# Reading mutations in a minibinder against NfuA

The target is the 4Fe-4S-binding domain of the Fe-S cluster biogenesis protein NfuA from Micromonosporaceae.

Target sequence: MTTPDAAAARVEVLIEQLRAGPDPRSALVADELVRCLVQLYGEGLRRVVERLGPEGATALCDDPLVESLLLVHDLHPAGPRERITRALERLRPRVGELDLLGIGDDGVVRLRAAGSRGCGSAQRSLIESAVRRVAPEAVRVEVETPPPLLQVTRRPG

Starting binder sequence: DEKKSISLFLQARFKTALLDYHAVDSSNLSEEEKREAKQRFVRAMHKYARMLLRINPDKYKEFMPIVDKLKAEGA

Predicted complex (target, then binder):
Amino acid sequence: MTTPDAAAARVEVLIEQLRAGPDPRSALVADELVRCLVQLYGEGLRRVVERLGPEGATALCDDPLVESLLLVHDLHPAGPRERITRALERLRPRVGELDLLGIGDDGVVRLRAAGSRGCGSAQRSLIESAVRRVAPEAVRVEVETPPPLLQVTRRPG
Amino acid sequence: DEKKSISLFLQARFKTALLDYHAVDSSNLSEEEKREAKQRFVRAMHKYARMLLRINPDKYKEFMPIVDKLKAEGA
């Protein structure tokens, strides 16, 4: 049984063989064939999602490959803010409470860590991986620490 | 491990958006509608290219100059 990545790797090998062959224009034809097939099955997926409705589409996201395919085809039922928020909730036992501050036009996801303990490099890696899994369009993830607690003091005079 | 599959799909989606961008000029849309349609396709291409950054950096490097060129032309 061929896995999806084994099939994709085989497609890449076949295209490279055509590109290196006697008529490299054949690789352009193969690229077009792949584009058309992706579009055809993407339309099929769109119709499945439409018939399932938002709750059914959300249930499909329990499968990571299916969720990735929905993301690629712009069919994910949740927007990027909701996807990131849910991922951070799932990650909370391992890295603590994180708040989503925003997603910039530059693709930077900004998070705030609760508490006075910093976020170590292993935790930052885990957070970045989890965020990029559900929002792969993110370019970078920044985790800021909360500012020091301001202490109100009485002023003389 | 689905990185190669997702990369293949993103590349296909990028290339389709590029073809759609170029097809706008032969449409019956007004000049303003053509500009808006082209901008939508460029934004889609930019998103697909950004999604490639981590999983296929060589394709990201190949696609981003195309996005930058089209943004300059469509502005």

Every structure here, and every judgement that binding rises, falls or holds steady, is computed rather than measured.

## Design 1

Q: The starting binder is the first template, meaning the best design so far. With leucine in place of its Ala12, which way does binding move?

A: Sharply downward, by prediction. Ala12, in the binder's first helix, rests against target Val38, whereas the leucine variant cannot be reliably placed on the target. The branched side chain may fit poorly here. Alanine stays.

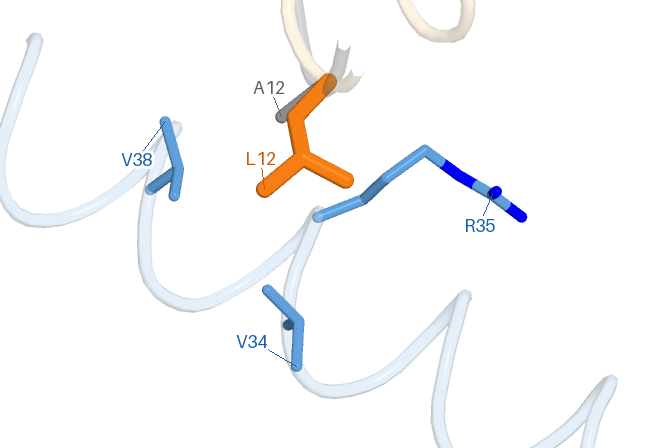
Leucine (orange) in place of binder Ala12 (gray), with target Val34, Arg35 and Val38 in blue. Dashes in these pictures mark polar contacts in a single prediction; the text goes by what most predictions agree on, which may be fewer bonds.

## Design 2

Q: Does tryptophan in place of Leu8 improve, impair or maintain binding?

A: It is predicted to impair binding severely. Leu8, in the first helix, nestles against target Ala8, Val11 and Val34. With tryptophan, no dependable bound arrangement emerges, suggesting that this hydrophobic patch lacks room for a double ring. Leucine stays.

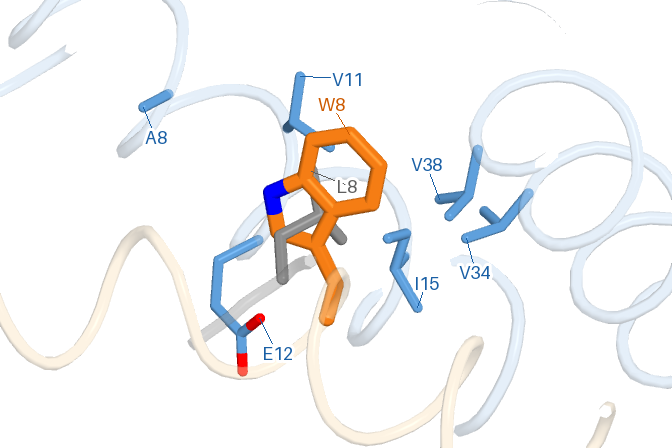
Tryptophan in place of Leu8, near target Ala8, Val11 and Val34.

## Design 3

Q: What's the verdict on glutamine in place of Leu53?

A: Neutral, with predicted binding about unchanged. Either side chain at this second-helix position only grazes target Val139, so polarity probably matters little. The template keeps leucine.

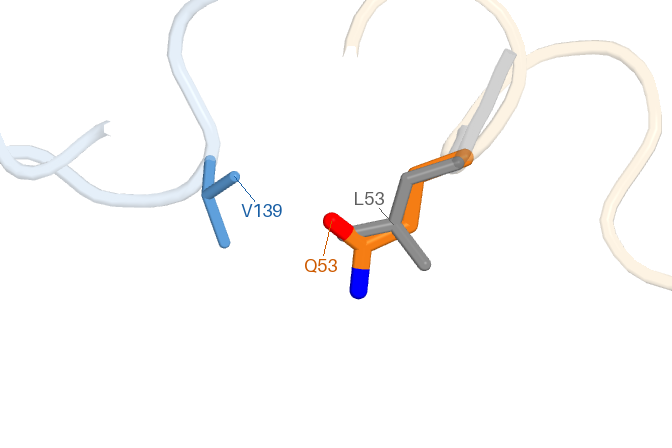
Glutamine in place of Leu53, beside target Val139.

## Design 4

Q: With glutamine in place of Lys4 and arginine in place of Met51, does the binder hold on more or less avidly?

A: Less avidly, the prediction suggests. In the first helix, Gln4 preserves the contacts with target Asp5 but loses target Ala9. In the second, Arg51 still touches target Pro136, but trades Leu71 and Glu137 for a salt bridge to Asp74. Lost packing may outweigh the new charge pairing, though neither mutation is tested alone. Both are dropped.

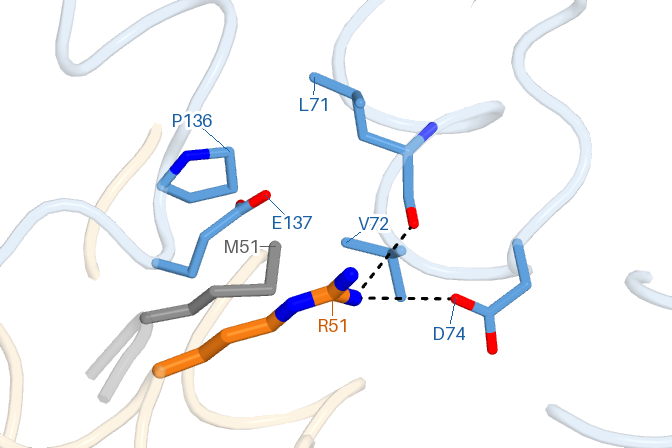
Arginine in place of Met51, near target Leu71, Asp74, Pro136 and Glu137.

## Design 5

Q: For histidine in place of Glu2, what is the direction of any change in binding?

A: Upward: predicted binding improves. This residue in the binder's opening loop stays against target Leu65, although its backbone hydrogen bond to target Asp5 goes. Binder Asp1 no longer sits close to the like-charged Asp5, and binder Arg13 gains contact with target Val38. Less repulsion between acidic groups is a plausible reason. His2 joins the template.

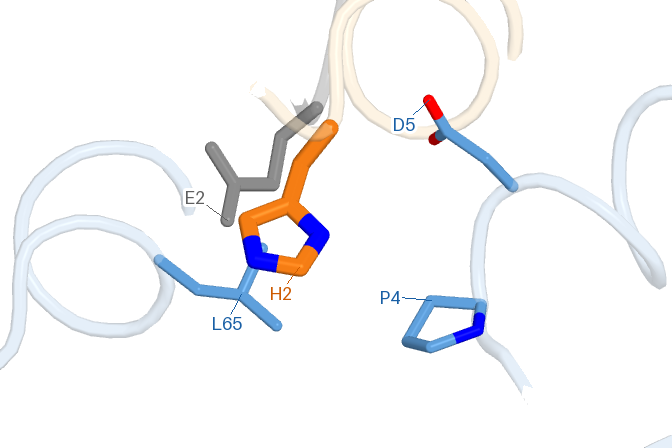
Histidine in place of Glu2, near target Pro4, Asp5 and Leu65.

## Design 6

Q: Is serine in place of Asp1 likely to improve, impair or maintain binding?

A: It is expected to maintain it. At the loop's tip, Asp1 now has no stable partner, and serine merely brushes target Asp5. Binder Arg13 loses target Val38 at no evident cost. Perhaps little repulsion is left to relieve. The template is unchanged.

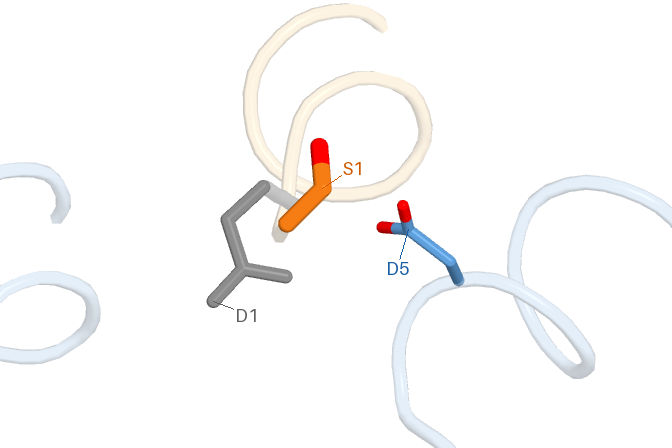
Serine in place of Asp1, beside target Asp5.

## Design 7

Q: How does tyrosine in place of Phe9 fare?

A: Unfavourably, with weaker predicted binding. Both rings reach from the first helix to target Val38 and Leu69, so the contacts do not explain the loss. One possibility is the cost of burying a hydroxyl among hydrophobic side chains. Tyrosine is not kept.

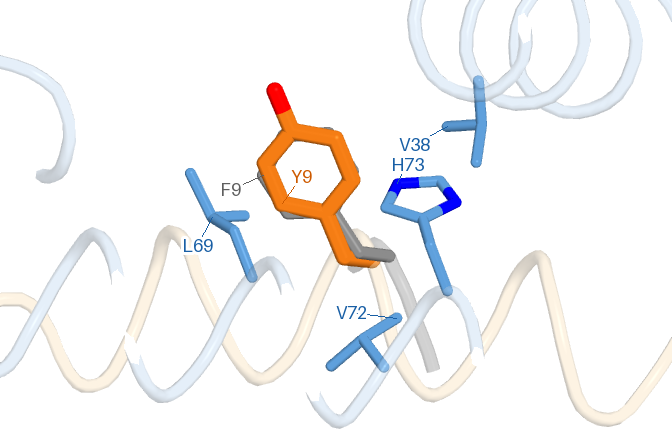
Tyrosine in place of Phe9, among target Val38, Leu69, Val72 and His73.

## Design 8

Q: With asparagine in place of Gln11 and glutamate in place of Arg13, is binding tighter or looser?

A: Looser, as modelled. Both sit in the first helix, where position 11 gives up only a faint touch on target Glu12. Arg13 lies against target Val38, Val72 and His73, hydrogen-bonds to the Val72 backbone and forms a salt bridge with Asp74. Glu13 instead hydrogen-bonds to target Gln39 and His73. Reversing the charge near Asp74 seems costly, but the pairing leaves that unproven. Neither mutation is kept.

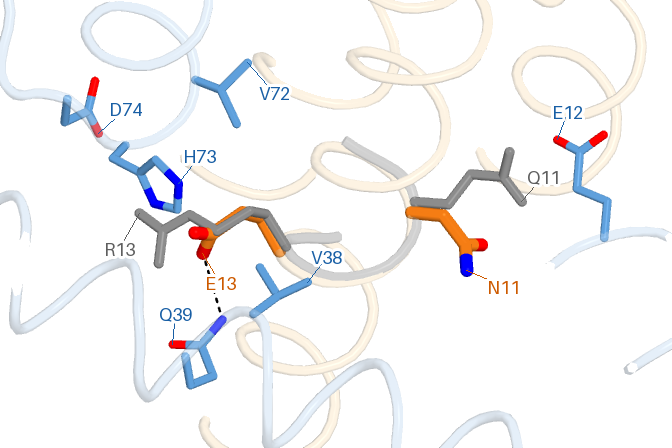
Glutamate in place of Arg13 and asparagine in place of Gln11, with target Glu12, Gln39, His73 and Asp74.

## Design 9

Q: Which way, if any, does glutamate in place of Lys15 shift binding?

A: No clear shift is predicted. Lys15, in the first helix, leans on target Arg35, and glutamate turns that contact into a salt bridge. Such pairs often barely repay the cost of shedding water, which may apply here. Lysine stays.

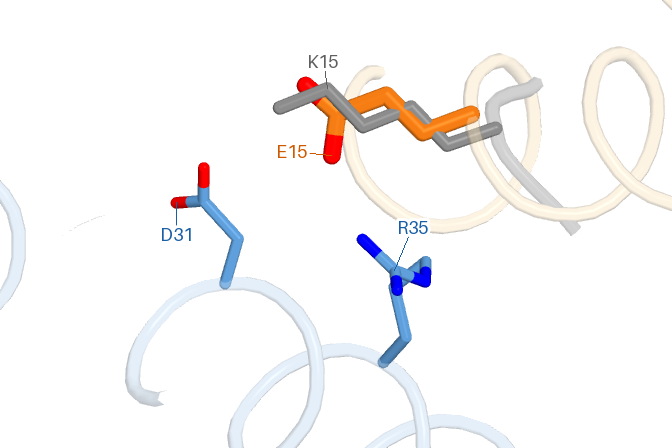
Glutamate in place of Lys15, near target Asp31 and Arg35.

## Design 10

Q: Does lysine in place of Met51 strengthen, weaken or preserve binding?

A: It weakens computed binding. Methionine contacts target Leu71, Val72, Pro136 and Glu137, while lysine retains only Pro136. Together with the arginine of design 4, this suggests that the site prefers a nonpolar side chain to a positive one. Met51 stays.

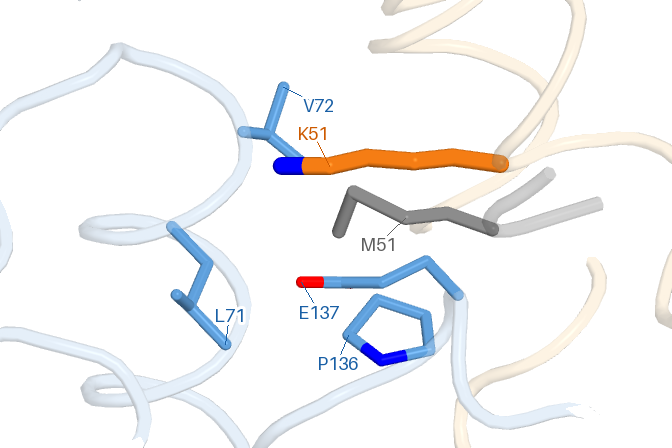
Lysine in place of Met51, among target Leu71, Val72, Pro136 and Glu137.

## Design 11

Q: What's the verdict on asparagine in place of Arg50?

A: Favourable: modelled binding improves. This second-helix position loses its hydrogen bond to the backbone of target Asp105 but remains against Glu137 and Val139. Binder Arg43 now meets Asp105. A shorter side chain may supply similar packing with less flexibility to lose on binding. Asn50 joins His2 in the template.

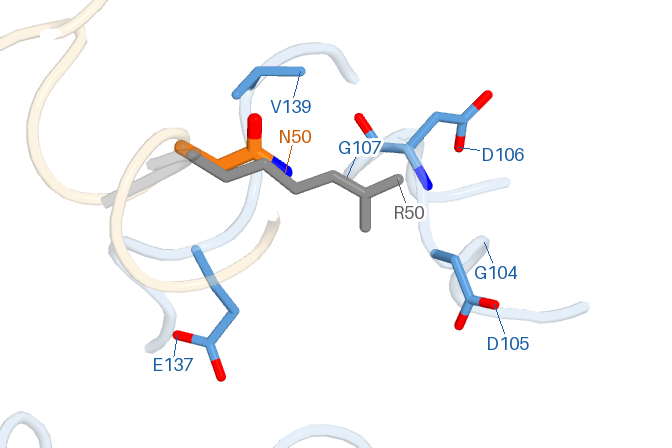
Asparagine in place of Arg50, near target Asp105, Asp106, Glu137 and Val139.

## Design 12

Q: With phenylalanine in place of Ala12, does the binder attach more or less avidly?

A: Apparently neither; predicted binding looks unchanged. The ring keeps alanine's contacts with target Arg35 and Val38 and adds Asp31 and Val34, while binder Thr16 takes over from Lys15 against Arg35. Size alone therefore seems not to explain design 1: a flat ring may fit where leucine does not, although the template also differs. Alanine stays.

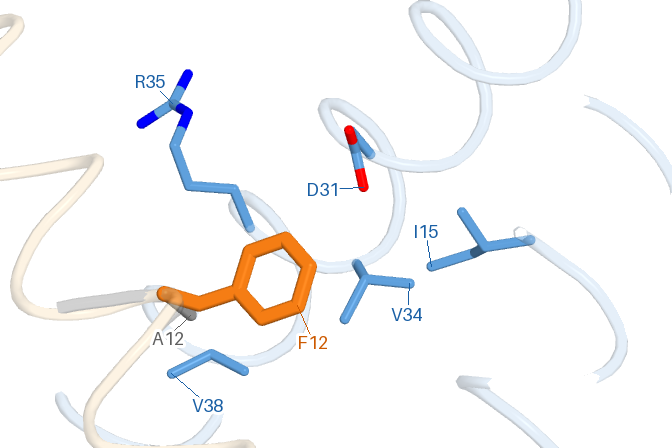
Phenylalanine in place of Ala12, near target Asp31, Val34, Arg35 and Val38.

## Design 13

Q: With asparagine in place of His2 and glutamate in place of Thr16, does binding move up or down?

A: It stays about level in the prediction. Asn2 touches target Leu65 as histidine does. In the first helix, Thr16 only skims target Arg35, whereas Glu16 settles against it and hydrogen-bonds to target Gln39. Binder Arg13 and Lys15 lose some packing, possibly cancelling the gain. Neither mutation is adopted.

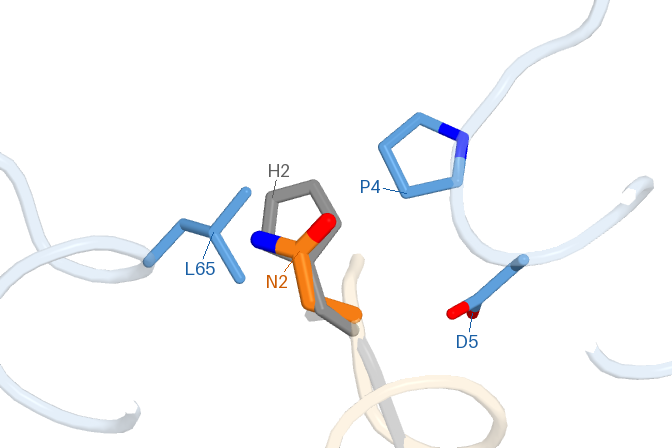
Asparagine in place of His2, near target Pro4, Asp5 and Leu65.

## Design 14

Q: Do proline in place of Ile6 and glutamine in place of His46 improve, impair or maintain binding?

A: They are predicted to impair it greatly. Ile6, in the first helix, lies against target Ser68, Leu69 and Val72. Proline scarcely reaches the target, and neighbouring binder Ser5 loses hydrogen bonds to target Pro4 and Asp5. In the second helix, Gln46 lacks histidine's hydrogen bond to the target Asp105 backbone and its contact with Asp106. Proline may distort the helix, but either mutation could contribute. Both are dropped.

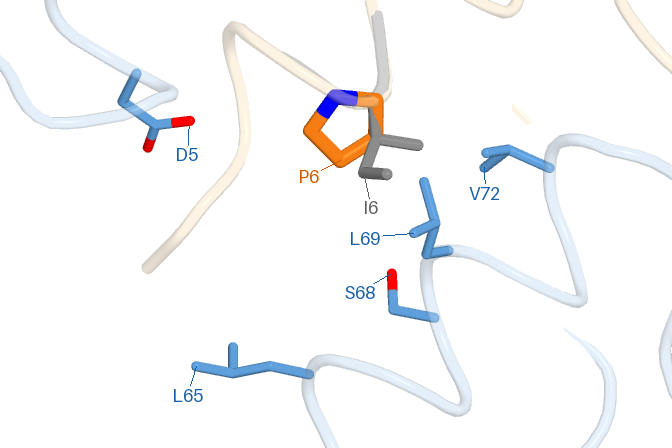
Proline in place of Ile6, near target Asp5, Ser68, Leu69 and Val72.

## Design 15

Q: How does lysine in place of His46 turn out?

A: Unfavourably, with weaker computed binding. Lysine preserves the hydrogen bond to the target Asp105 backbone but loses Asp106, and binder Arg43 parts from Asp105. The histidine ring probably lies against this target loop better than a flexible chain does. His46 stays.

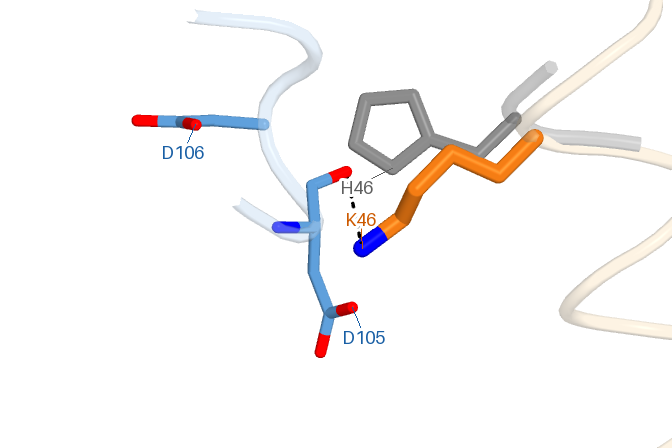
Lysine in place of His46, beside target Asp105 and Asp106.

## Design 16

Q: With phenylalanine in place of His2 and isoleucine in place of Tyr48, is the target bound more or less avidly?

A: Far less avidly, by prediction. Phe2 keeps target Leu65 and adds Pro4. Isoleucine, in the second helix, cannot make tyrosine's hydrogen bond to target Asp74, and binder Ile6, Arg13 and Met51 all lose some packing. Removing tyrosine is a plausible cause, though the two effects are not separated. The template is unchanged.

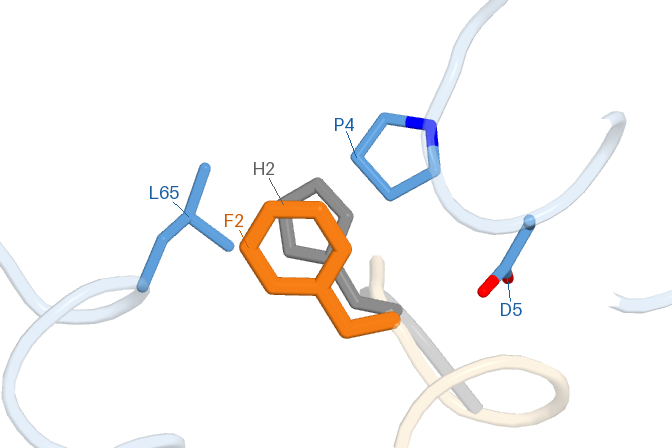
Phenylalanine in place of His2, near target Pro4, Asp5 and Leu65.

## Design 17

Q: For leucine in place of Ala12 plus glutamine in place of Arg13, in which direction does binding go?

A: Steeply downward, as computed. No trustworthy complex forms, so neither alanine's contacts with target Arg35 and Val38 nor arginine's network around target Asp74 has an identifiable replacement. Leucine alone has a similar effect in design 1, leaving glutamine's share unknown. Neither is kept.

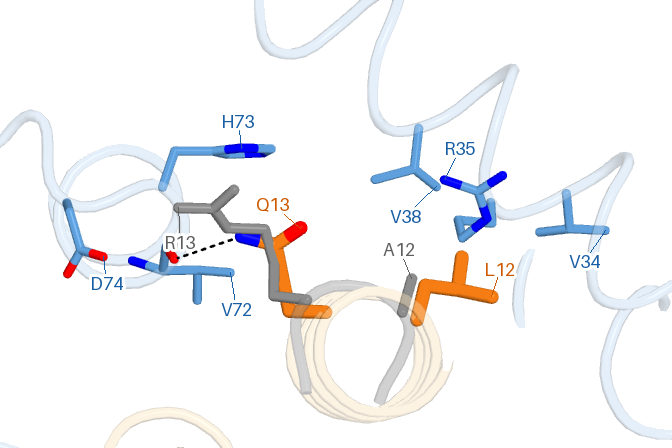
Glutamine in place of Arg13 and leucine in place of Ala12, with target Arg35, Val38, Val72 and Asp74.

## Design 18

Q: Do serine in place of Asp1 and isoleucine in place of Phe9 improve, impair or maintain binding?

A: They are predicted to improve it. Position 1 only brushes target Asp5 either way. Ile9 keeps target Val38 and exchanges Leu69 for Val72 and His73, while binder Arg13 and Met51 give up some packing. Serine alone is neutral on the earlier template of design 6, so isoleucine is the likelier contributor, perhaps because its compact, nonpolar shape suits this patch. Both mutations are kept.

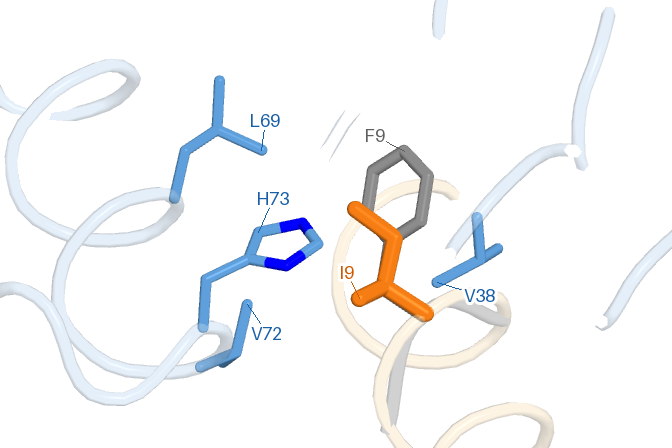
Isoleucine in place of Phe9, among target Val38, Leu69, Val72 and His73.

## The best design

Design 18 ranks highest, with a confidently modelled interface and far better predicted binding than the start. It carries Ser1, His2, Ile9 and Asn50.

Final sequence: SHKKSISLILQARFKTALLDYHAVDSSNLSEEEKREAKQRFVRAMHKYANMLLRINPDKYKEFMPIVDKLKAEGA

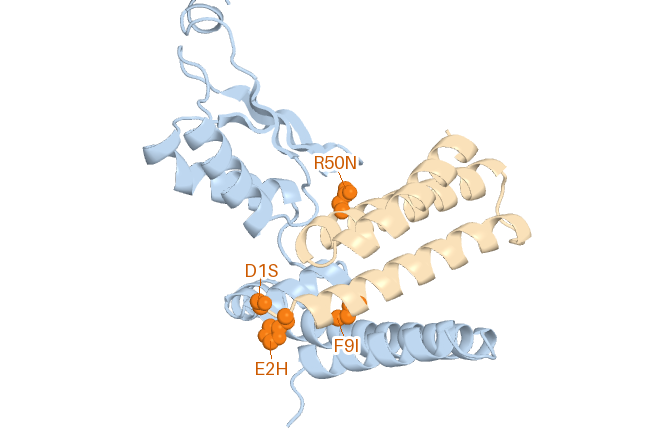
The whole final complex, with the target pale blue, the binder pale orange and side chains that differ from the start as orange spheres.

## What this target wants from a binder

The predictions favour a hydrophobic face on the first helix: Ile6 against target Ser68 and Val72, Leu8 against target Ala8, Val11 and Val34, and Ile9 against target Val38, Val72 and His73. Alanine suffices at position 12. Near the helix's start, binder Ser5 hydrogen-bonds to target Pro4 and Asp5, and position 2 does better with histidine than with glutamate.

The favoured designs also surround target Asp74 with salt bridges from binder Arg13 and Lys47 and a hydrogen bond from Tyr48. Facing the target's loops, the second helix does best with a histidine ring at 46, a short, neutral asparagine at 50 and a nonpolar methionine at 51.

The predictions argue against tryptophan at binder position 8, tyrosine at 9, leucine at 12, lysine at 46 and positive charge at 51. Proline at 6 and replacements of Arg13 or Tyr48 also look risky, though they appear only in paired mutations. Extra contacts from positions 12, 15 and 16 bring no clear computed gain, so preserving the fit of the central side chains appears to matter more than adding interactions around them.